Interviewer: The site is a stretch of beta sheet where exposed hydrophobic and aromatic side chains lie among charged ones. How does a binder cover the greasy parts without stranding a charge? The target is ribosome hibernation promoting factor from Burkholderiales, and the binder is a nanobody, numbered sequentially rather than by an antibody scheme.

Target: MNLKISGHHLELTPSLREFVVNKLERVLRHFDQLIGAEVILSVDKTKEKTGRQIASITVYLKGKEIFVEKCDENMYAAIDKLIDMLDRKVMQYKDKVQDHGREALKHQQPPEAEPLQ

Starting nanobody: DVQLQASGGGSVQAGGSLRLSCVASQNISIFNALGWYRQVPGSQRERVALIFGDRIDYAGSVEGRFTISRDNAKNSIYLQMNNLKPEDSAVYYCRAVLNRPYWGQGTQVTVSS

A model of the two together, with the target as the first chain:
């Protein structure tokens, strides 16, 4: 798996890196045609304390990408929220791929494809 | 801190070619992701081409016609666009990601029939 993790205004400790890797490995393996993923963990002190710890991921897939960003006052909590949202994106992705190949013309109402926040 | 300067856009007739360039203010060899995106007014920006590590990917609508490349010595990213179609008309943005995403200012490509 081609996973890159970066910190911005935050020291990326070995334990924080391990937490991200362990949580993401199980989720990302469910994406077919995964090119890679890039996680950015950051601190923005201009925000309220409850939103200062920011975790984002870009998942690079063949021909498309998925972006999710979550925040919290605790970085581990922000990462957990990120993983929860990404789990939902995996389910949506798998449903669309299966339906598109079999019944896409019958059932598809095209919502805008965007990260949920 | 990272500046990206996009250029090479212009007007061309369908079937023609253009080469876009994007010059970075820093060494691009350290970036995890390099790409070209395009946007038509009123629509979302879409990815056209990506370099991620040693992997390269293209949007299906441009595969076989567009080629992304880089020159680390010149801190530059390129998009060679061949067999251009009117639907390729858009503002093209380069993007580079290190500890955050950085975007170029855009360069207009207009393809007339």
């Amino acid at each position: 798996m081609n996973l890159k993790i970066s910190g911005h205004h935050l020291e990326l400790t070995p334990s924080l890196r391990e937490f991200v890797v362990n949580k993401l490995e199980r989720v990302l393996r469910h994406f077919d045609q995964l090119i890679g993923a890039e996680v950015i963990l950051s601190v923005d002190k201009t925000k309220e304390k409850t939103g200062r710890q920011i975790a984002s991921i870009t998942v690079y897939l063949k021909g498309k990408e998925i972006f999710v960003e979550k925040c919290d006052e605790n970085m581990y909590a922000a990462i957990d929220k990120l993983i929860d949202m990404l789990d939902r994106k995996v389910m949506q992705y798998k449903d669309k791929v299966q339906d598109h190949g079999r019944e896409a013309l019958k059932h598809q109402q095209p919502p805008e494809a965007e990260p949920l926040q | 801190d990272v500046q990206l300067q996009a250029s090479g856009g212009g007007s061309v007739q369908a079937g023609g070619s253009l080469r876009l360039s994007c010059v970075a203010s820093q060494n691009i060899s350290i970036f995890n992701a390099l790409g070209w995106y395009r946007q038509v007014p009123g629509s979302q920006r879409e990815r056209v081409a990506l370099i991620f590590g040693d992997r390269i990917d293209y949007a299906g609508s441009v595969e076989g016609r567009f080629t992304i490349s880089r020159d680390n010595a010149k801190n530059s990213i390129y998009l060679q666009m061949n067999n251009l179609k009117p639907e390729d008309s858009a503002v093209y943005y380069c993007r580079a990601v290190l500890n955050r995403p950085y975007w170029g200012q855009g360069t207009q490509v207009t393809v007339s029939s």

Designer: All structures here, and all verdicts on binding, are computed rather than measured. At the start, the binder's CDR1 sits by target Lys4, Glu38 and Tyr60, CDR2 covers Ile35 and its neighbours, and CDR3 reaches Ser6 and His8. Framework residues Tyr37 and Arg47 meet target Glu65. Each trial is compared with the working design, the best so far.

Interviewer: What does N99T+P101A do in CDR3?

Designer: Predicted affinity is about the same, so the starting sequence remains the working design. Binder Thr99 still rests against target His8 but lacks the hydrogen bond Asn99 makes. Pro101 only grazes target Ile40, and alanine has no steady contact. Neither lost interaction seems essential.

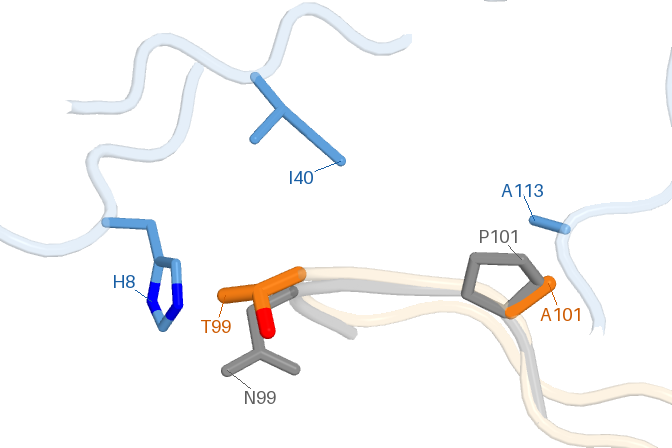
N99T+P101A near target His8 and Ile40, with old side chains gray, new ones orange and target residues blue. Each close-up shows one of several predicted models, with close polar atoms joined by dashes; the description keeps to bonds found in a majority of the models.

Interviewer: And L50T+R55K, in CDR2?

Designer: That is predicted to impair binding severely. Binder Leu50 lies against target Ile35 and Tyr60, whereas the smaller, polar threonine only brushes Tyr60 and Glu65. Lys55 keeps arginine's contact with target Ile35, but the pose shifts and binder Ala33 leaves Tyr60. Lost hydrophobic cover is a plausible cause, though the substitutions aren't separated.

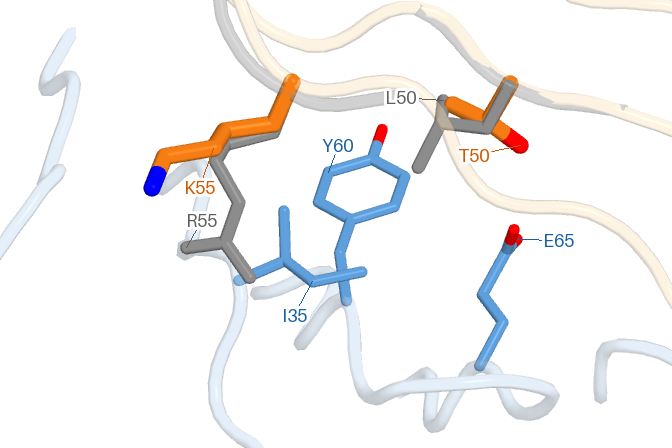
L50T+R55K beside target Ile35, Tyr60 and Glu65.

Interviewer: How does V97T+N99D fare?

Designer: It outperforms the start in silico and becomes the working design. Binder Thr97 sits against target Glu38 as valine does, and Asp99 keeps asparagine's packing and hydrogen bond with target His8. The unchanged contacts don't explain the gain. A hydroxyl may suit the neighbouring glutamate better than a methyl, and a carboxylate may be a better partner for histidine.

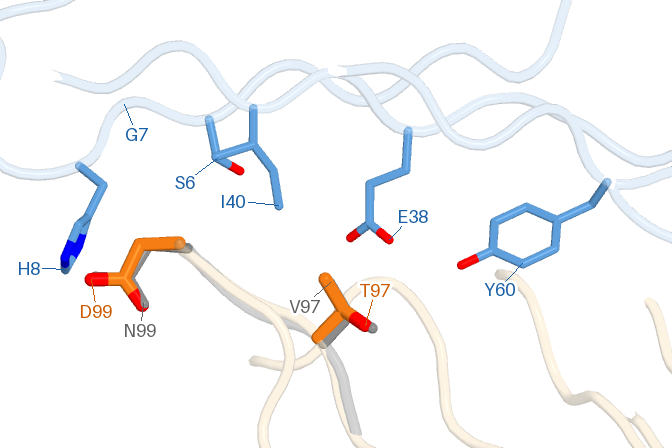
V97T+N99D with target Ser6, His8, Glu38 and Tyr60.

Interviewer: What about F52Q+R55W in CDR2?

Designer: Predicted affinity falls sharply, and no reliable pose emerges, so the new contacts are unknown. In the working design, binder Phe52 spreads across target Asn2, Lys4, Gly36, Ala37 and Tyr60, while Arg55 hydrogen bonds to the backbone of target Leu34 and Ile35. Glutamine probably cannot replace that flat ring, nor tryptophan the flexible reach of arginine.

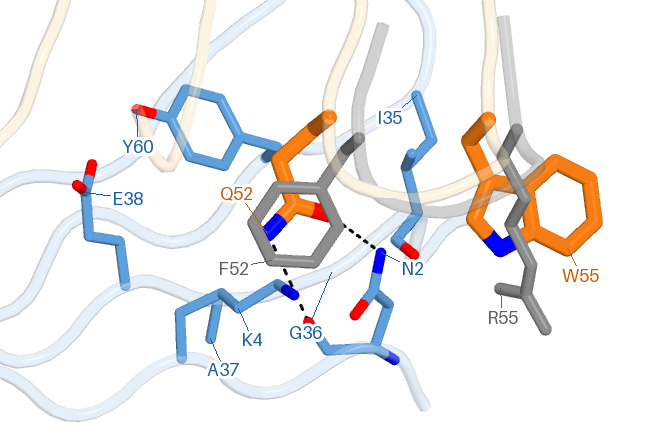
F52Q+R55W with target Asn2, Lys4, Ile35, Gly36 and Tyr60.

Interviewer: Suppose the change is R55K+R95G.

Designer: It is expected to reduce affinity greatly. Binder Lys55 still touches target Ile35 but loses arginine's backbone hydrogen bonds, and Gly95 in CDR3 gives up the bond Arg95 makes to target Tyr60. The pose moves, and binder Phe52 comes off target Lys4. Keeping a positive charge at 55 does not save this pair.

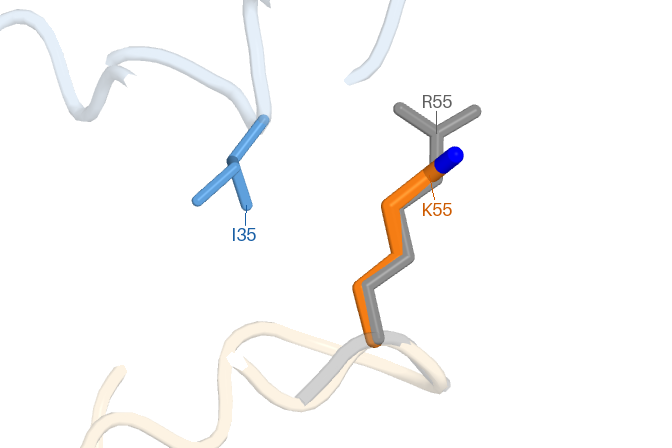
R55K beside target Ile35, with the old binder laid onto the new pose.

Interviewer: What happens with N32E+L50Y?

Designer: The pair is predicted to destabilize the complex badly, leaving no trustworthy pose. Binder Asn32 in CDR1 normally lies against target Lys4 and Glu38, hydrogen bonding to Ser6 and Glu38. Glutamate there could repel Glu38, and tyrosine may be too bulky for Leu50's place by target Ile35 and Tyr60. Both explanations are conjecture.

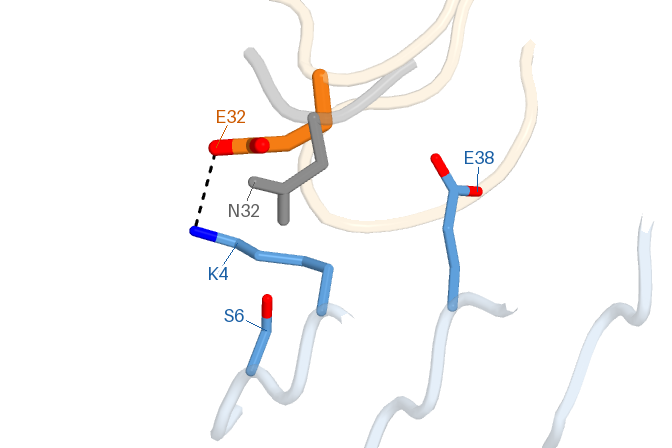
N32E with target Lys4, Ser6 and Glu38.

Interviewer: And R55D+D57E, both in CDR2?

Designer: This underperforms in silico by a wide margin. Binder Asp55 hydrogen bonds to target Asn2 but abandons Leu34 and Ile35. Glu57 still touches target Ile35 and Lys62, yet lacks Asp57's salt bridge to Lys62 and its hydrogen bond to the Gly63 backbone. Binder Asp99 also loses its packing against target His8. The loop around Lys62 may need an acid of just the right length, though the charge reversal at 55 could matter as much.

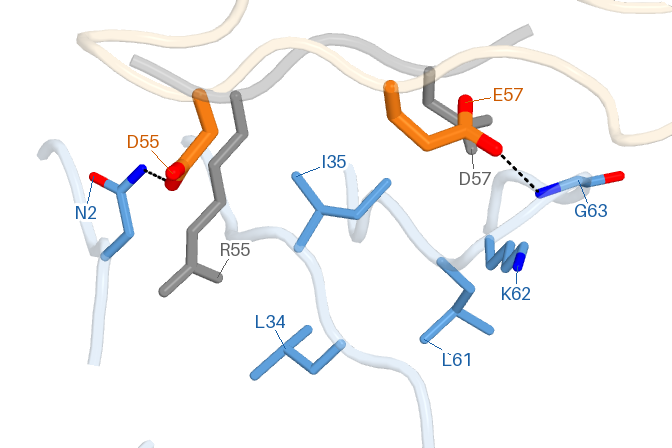
R55D+D57E with target Asn2, Leu34, Ile35, Lys62 and Gly63.

Interviewer: Where does N32L+A33G leave CDR1?

Designer: Predicted affinity falls. Binder Leu32 keeps the contact with target Lys4, but its side chain cannot make asparagine's hydrogen bonds to Ser6 and Glu38. Gly33 bonds to target Glu38 through its backbone while losing alanine's contact with Tyr60. That bond, and a new contact between binder Phe52 and Glu38, apparently do not repay the losses.

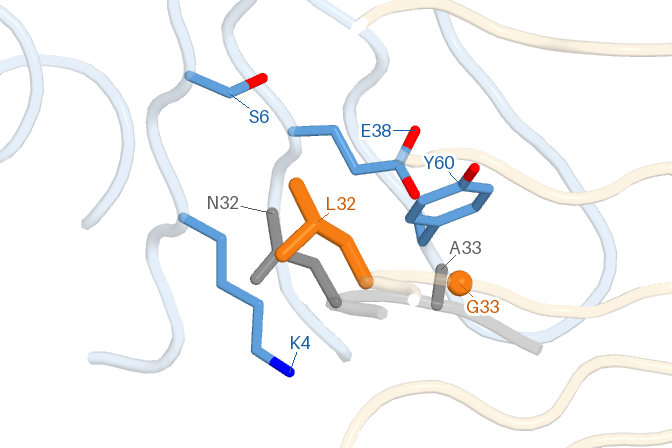
N32L+A33G with target Lys4, Ser6, Glu38 and Tyr60.

Interviewer: What comes of D57A+D99L?

Designer: It is predicted to impair binding. Binder Ala57 retains target Ile35 but lets go of Lys62 and Gly63. Leu99 trades the hydrogen bond to target His8 for packing against His8 and Ile40. The pose shifts, forming some bonds elsewhere but breaking those from binder Arg47, Arg95 and Leu98 to target Lys64, Tyr60 and Ser6, respectively. The extra hydrophobic contact seems a poor exchange.

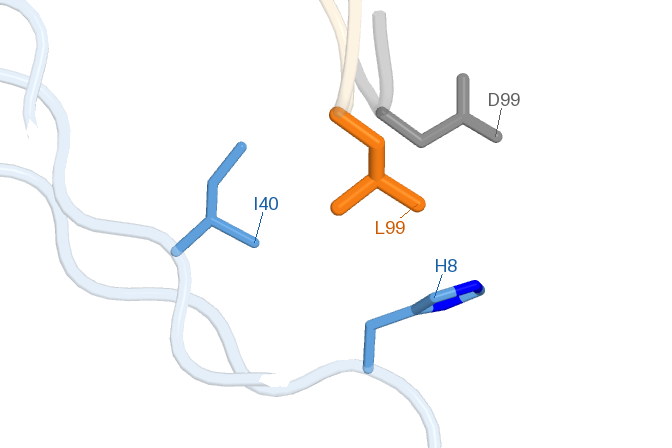
D99L beside target His8 and Ile40, with the old binder superimposed.

Interviewer: And with tyrosine instead, D57Y+D99L?

Designer: The complex is predicted to be strongly destabilized. Binder Tyr57 touches only target Ile35, and Leu99 only His8. In the shifted pose, binder Thr97 gains a hydrogen bond to target Tyr60, but Arg55 leaves Ile35 and Arg47 loses its bond to Lys64. Since both trials share Leu99, the larger penalty suggests that a bulky ring at 57 is more disruptive than alanine.

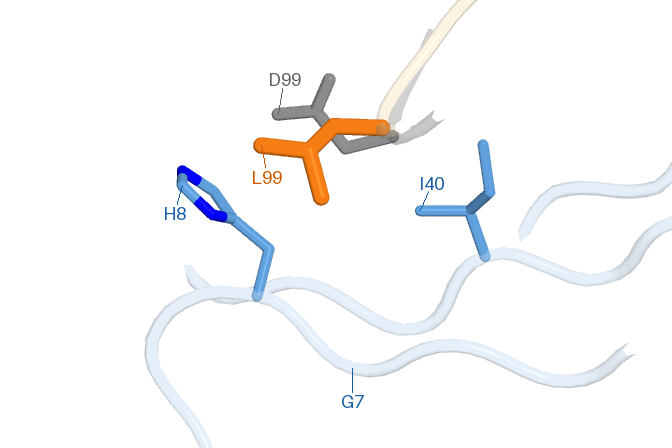
D99L near target Gly7, His8 and Ile40, with the old binder superimposed.

Interviewer: What does A33S+L98S do?

Designer: It is expected to enhance affinity, and both serines join the working design. Binder Ser33 keeps alanine's packing on target Tyr60 and adds hydrogen bonds to Glu38 and Tyr60. Ser98 bonds to target Ser6 through its backbone, just as leucine does. Binder Phe52 gains contact with target Glu38, while Leu50 loses Ile35. The small hydroxyl bridging polar groups at 33 is the likelier contributor, but it isn't tested alone.

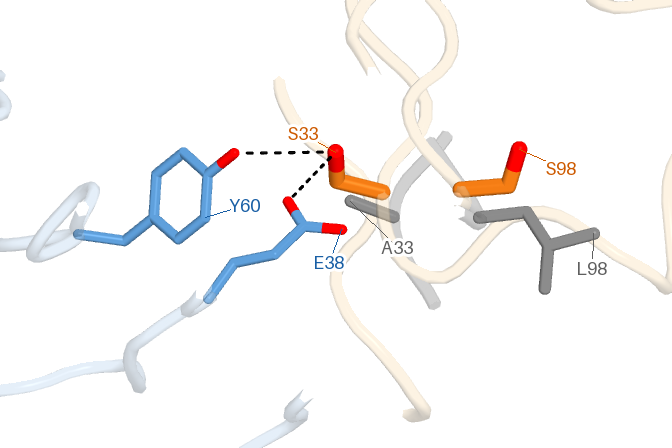
A33S+L98S with target Glu38 and Tyr60.

Interviewer: How about F52L+D99H?

Designer: Predicted affinity drops steeply. Binder Leu52 picks up target Ile35 and keeps Gly36, Glu38 and Tyr60, but misses Asn2, Lys4 and Ala37. His99 touches target His8 without aspartate's hydrogen bond. Despite some gains elsewhere, binder Ser33 loses its packing on target Tyr60, and Ser98 its bond to Ser6. Hydrophobicity alone may be insufficient at 52.

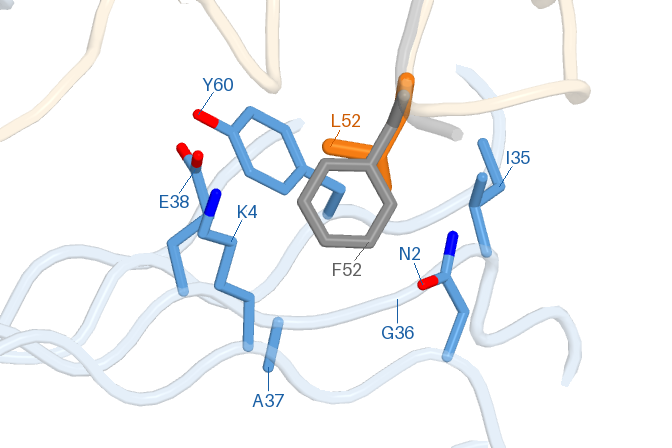
F52L with target Asn2, Lys4, Ile35, Gly36, Glu38 and Tyr60.

Interviewer: What is the result of F52Y+R95M?

Designer: It underperforms the working design in silico. Binder Tyr52 adds hydrogen bonds to the backbone of target Asn2 and Ala37 and touches Ile35, but loses Lys4. Met95 hardly reaches target Tyr60, giving up arginine's hydrogen bond there and its salt bridge to Glu65. Binder Asp99 also stops packing against target His8. Removing a partner for Glu65 could outweigh the new bonds.

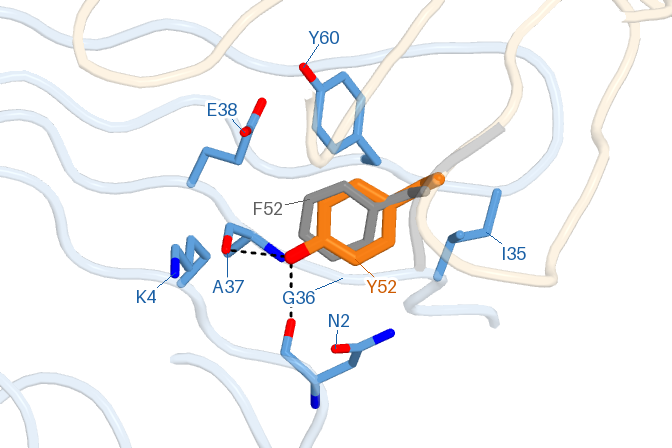
F52Y with target Asn2, Lys4, Ile35, Ala37, Glu38 and Tyr60.

Interviewer: And F52Y+D99V, which leaves Arg95 in place?

Designer: That too is expected to reduce affinity. Binder Tyr52 makes the same backbone bonds, but now misses target Glu38 as well as Lys4. Val99 touches target His8 with no hydrogen bond. Tyrosine's hydroxyl may pull the ring out of phenylalanine's position, although in both trials its partner substitution could be responsible.

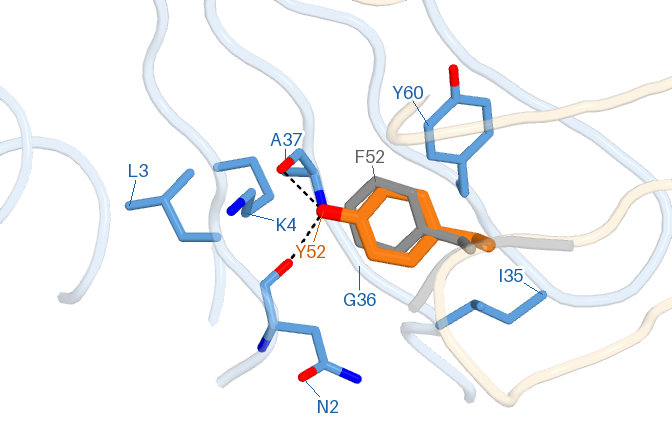
F52Y with target Asn2, Lys4, Ile35, Gly36, Ala37 and Tyr60.

Interviewer: What about R100Y+P101R in CDR3?

Designer: The pair is predicted to improve binding and is carried into the working design. Binder Tyr100 lies against target His8, as arginine does. Where proline only grazes target Ile40, Arg101 packs against Ile40 and Phe67 and hydrogen bonds to Ser56 and Thr58. A long chain with a polar tip suits such a mix of hydrophobic side chains and hydroxyls. It probably drives the gain, though Tyr100 may share the credit.

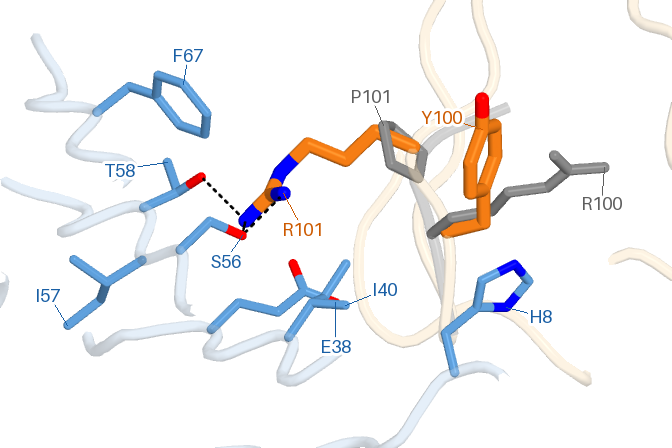
R100Y+P101R with target His8, Ile40, Ser56, Thr58 and Phe67.

Interviewer: And D57E+R101E?

Designer: It is predicted to impair binding heavily. Binder Glu101 loses all of arginine's contacts and touches target His107 instead. Glu57 stays against target Ile35 and Lys62 but again lacks the bond to Gly63. The pose shifts, and despite new contacts elsewhere, binder Ser33 loses its bond to target Glu38 and Arg47 leaves Lys64. Weakening both edges of the interface together probably explains the size of the drop.

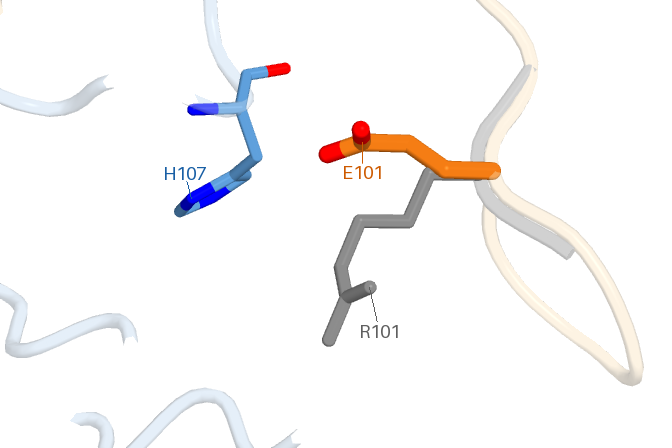
R101E beside target His107, with the old binder superimposed.

Interviewer: Which design comes out best overall?

Designer: The one carrying A33S+V97T+L98S+N99D+R100Y+P101R. It far outperforms the start in silico, and its interface is predicted with confidence.

Final nanobody: DVQLQASGGGSVQAGGSLRLSCVASQNISIFNSLGWYRQVPGSQRERVALIFGDRIDYAGSVEGRFTISRDNAKNSIYLQMNNLKPEDSAVYYCRATSDYRYWGQGTQVTVSS

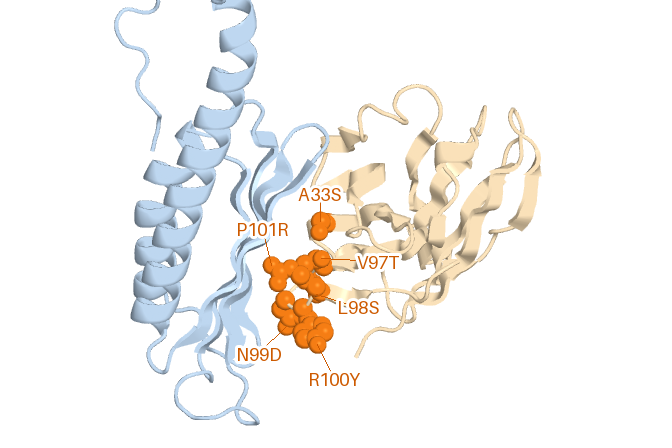
The final complex, with the target pale blue, the binder pale orange and side chains that differ from the start as orange spheres.

Interviewer: So what does this target want from a binder?

Designer: The predictions favor a compact hydrophobic centre ringed by well-placed polar groups. Binder Leu50 and Phe52 cover target Tyr60, with the ring extending toward Asn2 and Lys4. Small polar residues, Asn32, Ser33 and Thr97, surround target Glu38. Binder Tyr37, Arg47 and Arg95 satisfy target Glu65, while Arg55 and the short acid Asp57 hold the edge from Ile35 to Gly63. In CDR3, the favored arrangement puts Asp99 and Tyr100 against target His8, and Arg101 across Ile40, Ser56, Thr58 and Phe67.

The predictions disfavor designs that change Leu50 or Phe52, replace the arginines at 55, 95 or 101, lengthen or neutralize Asp57, or put an acidic or hydrophobic residue at 32. Because the substitutions come in pairs, these preferences are inferences, and they are firmest at 52, 55 and 57, where several different replacements all accompany a fall in predicted affinity.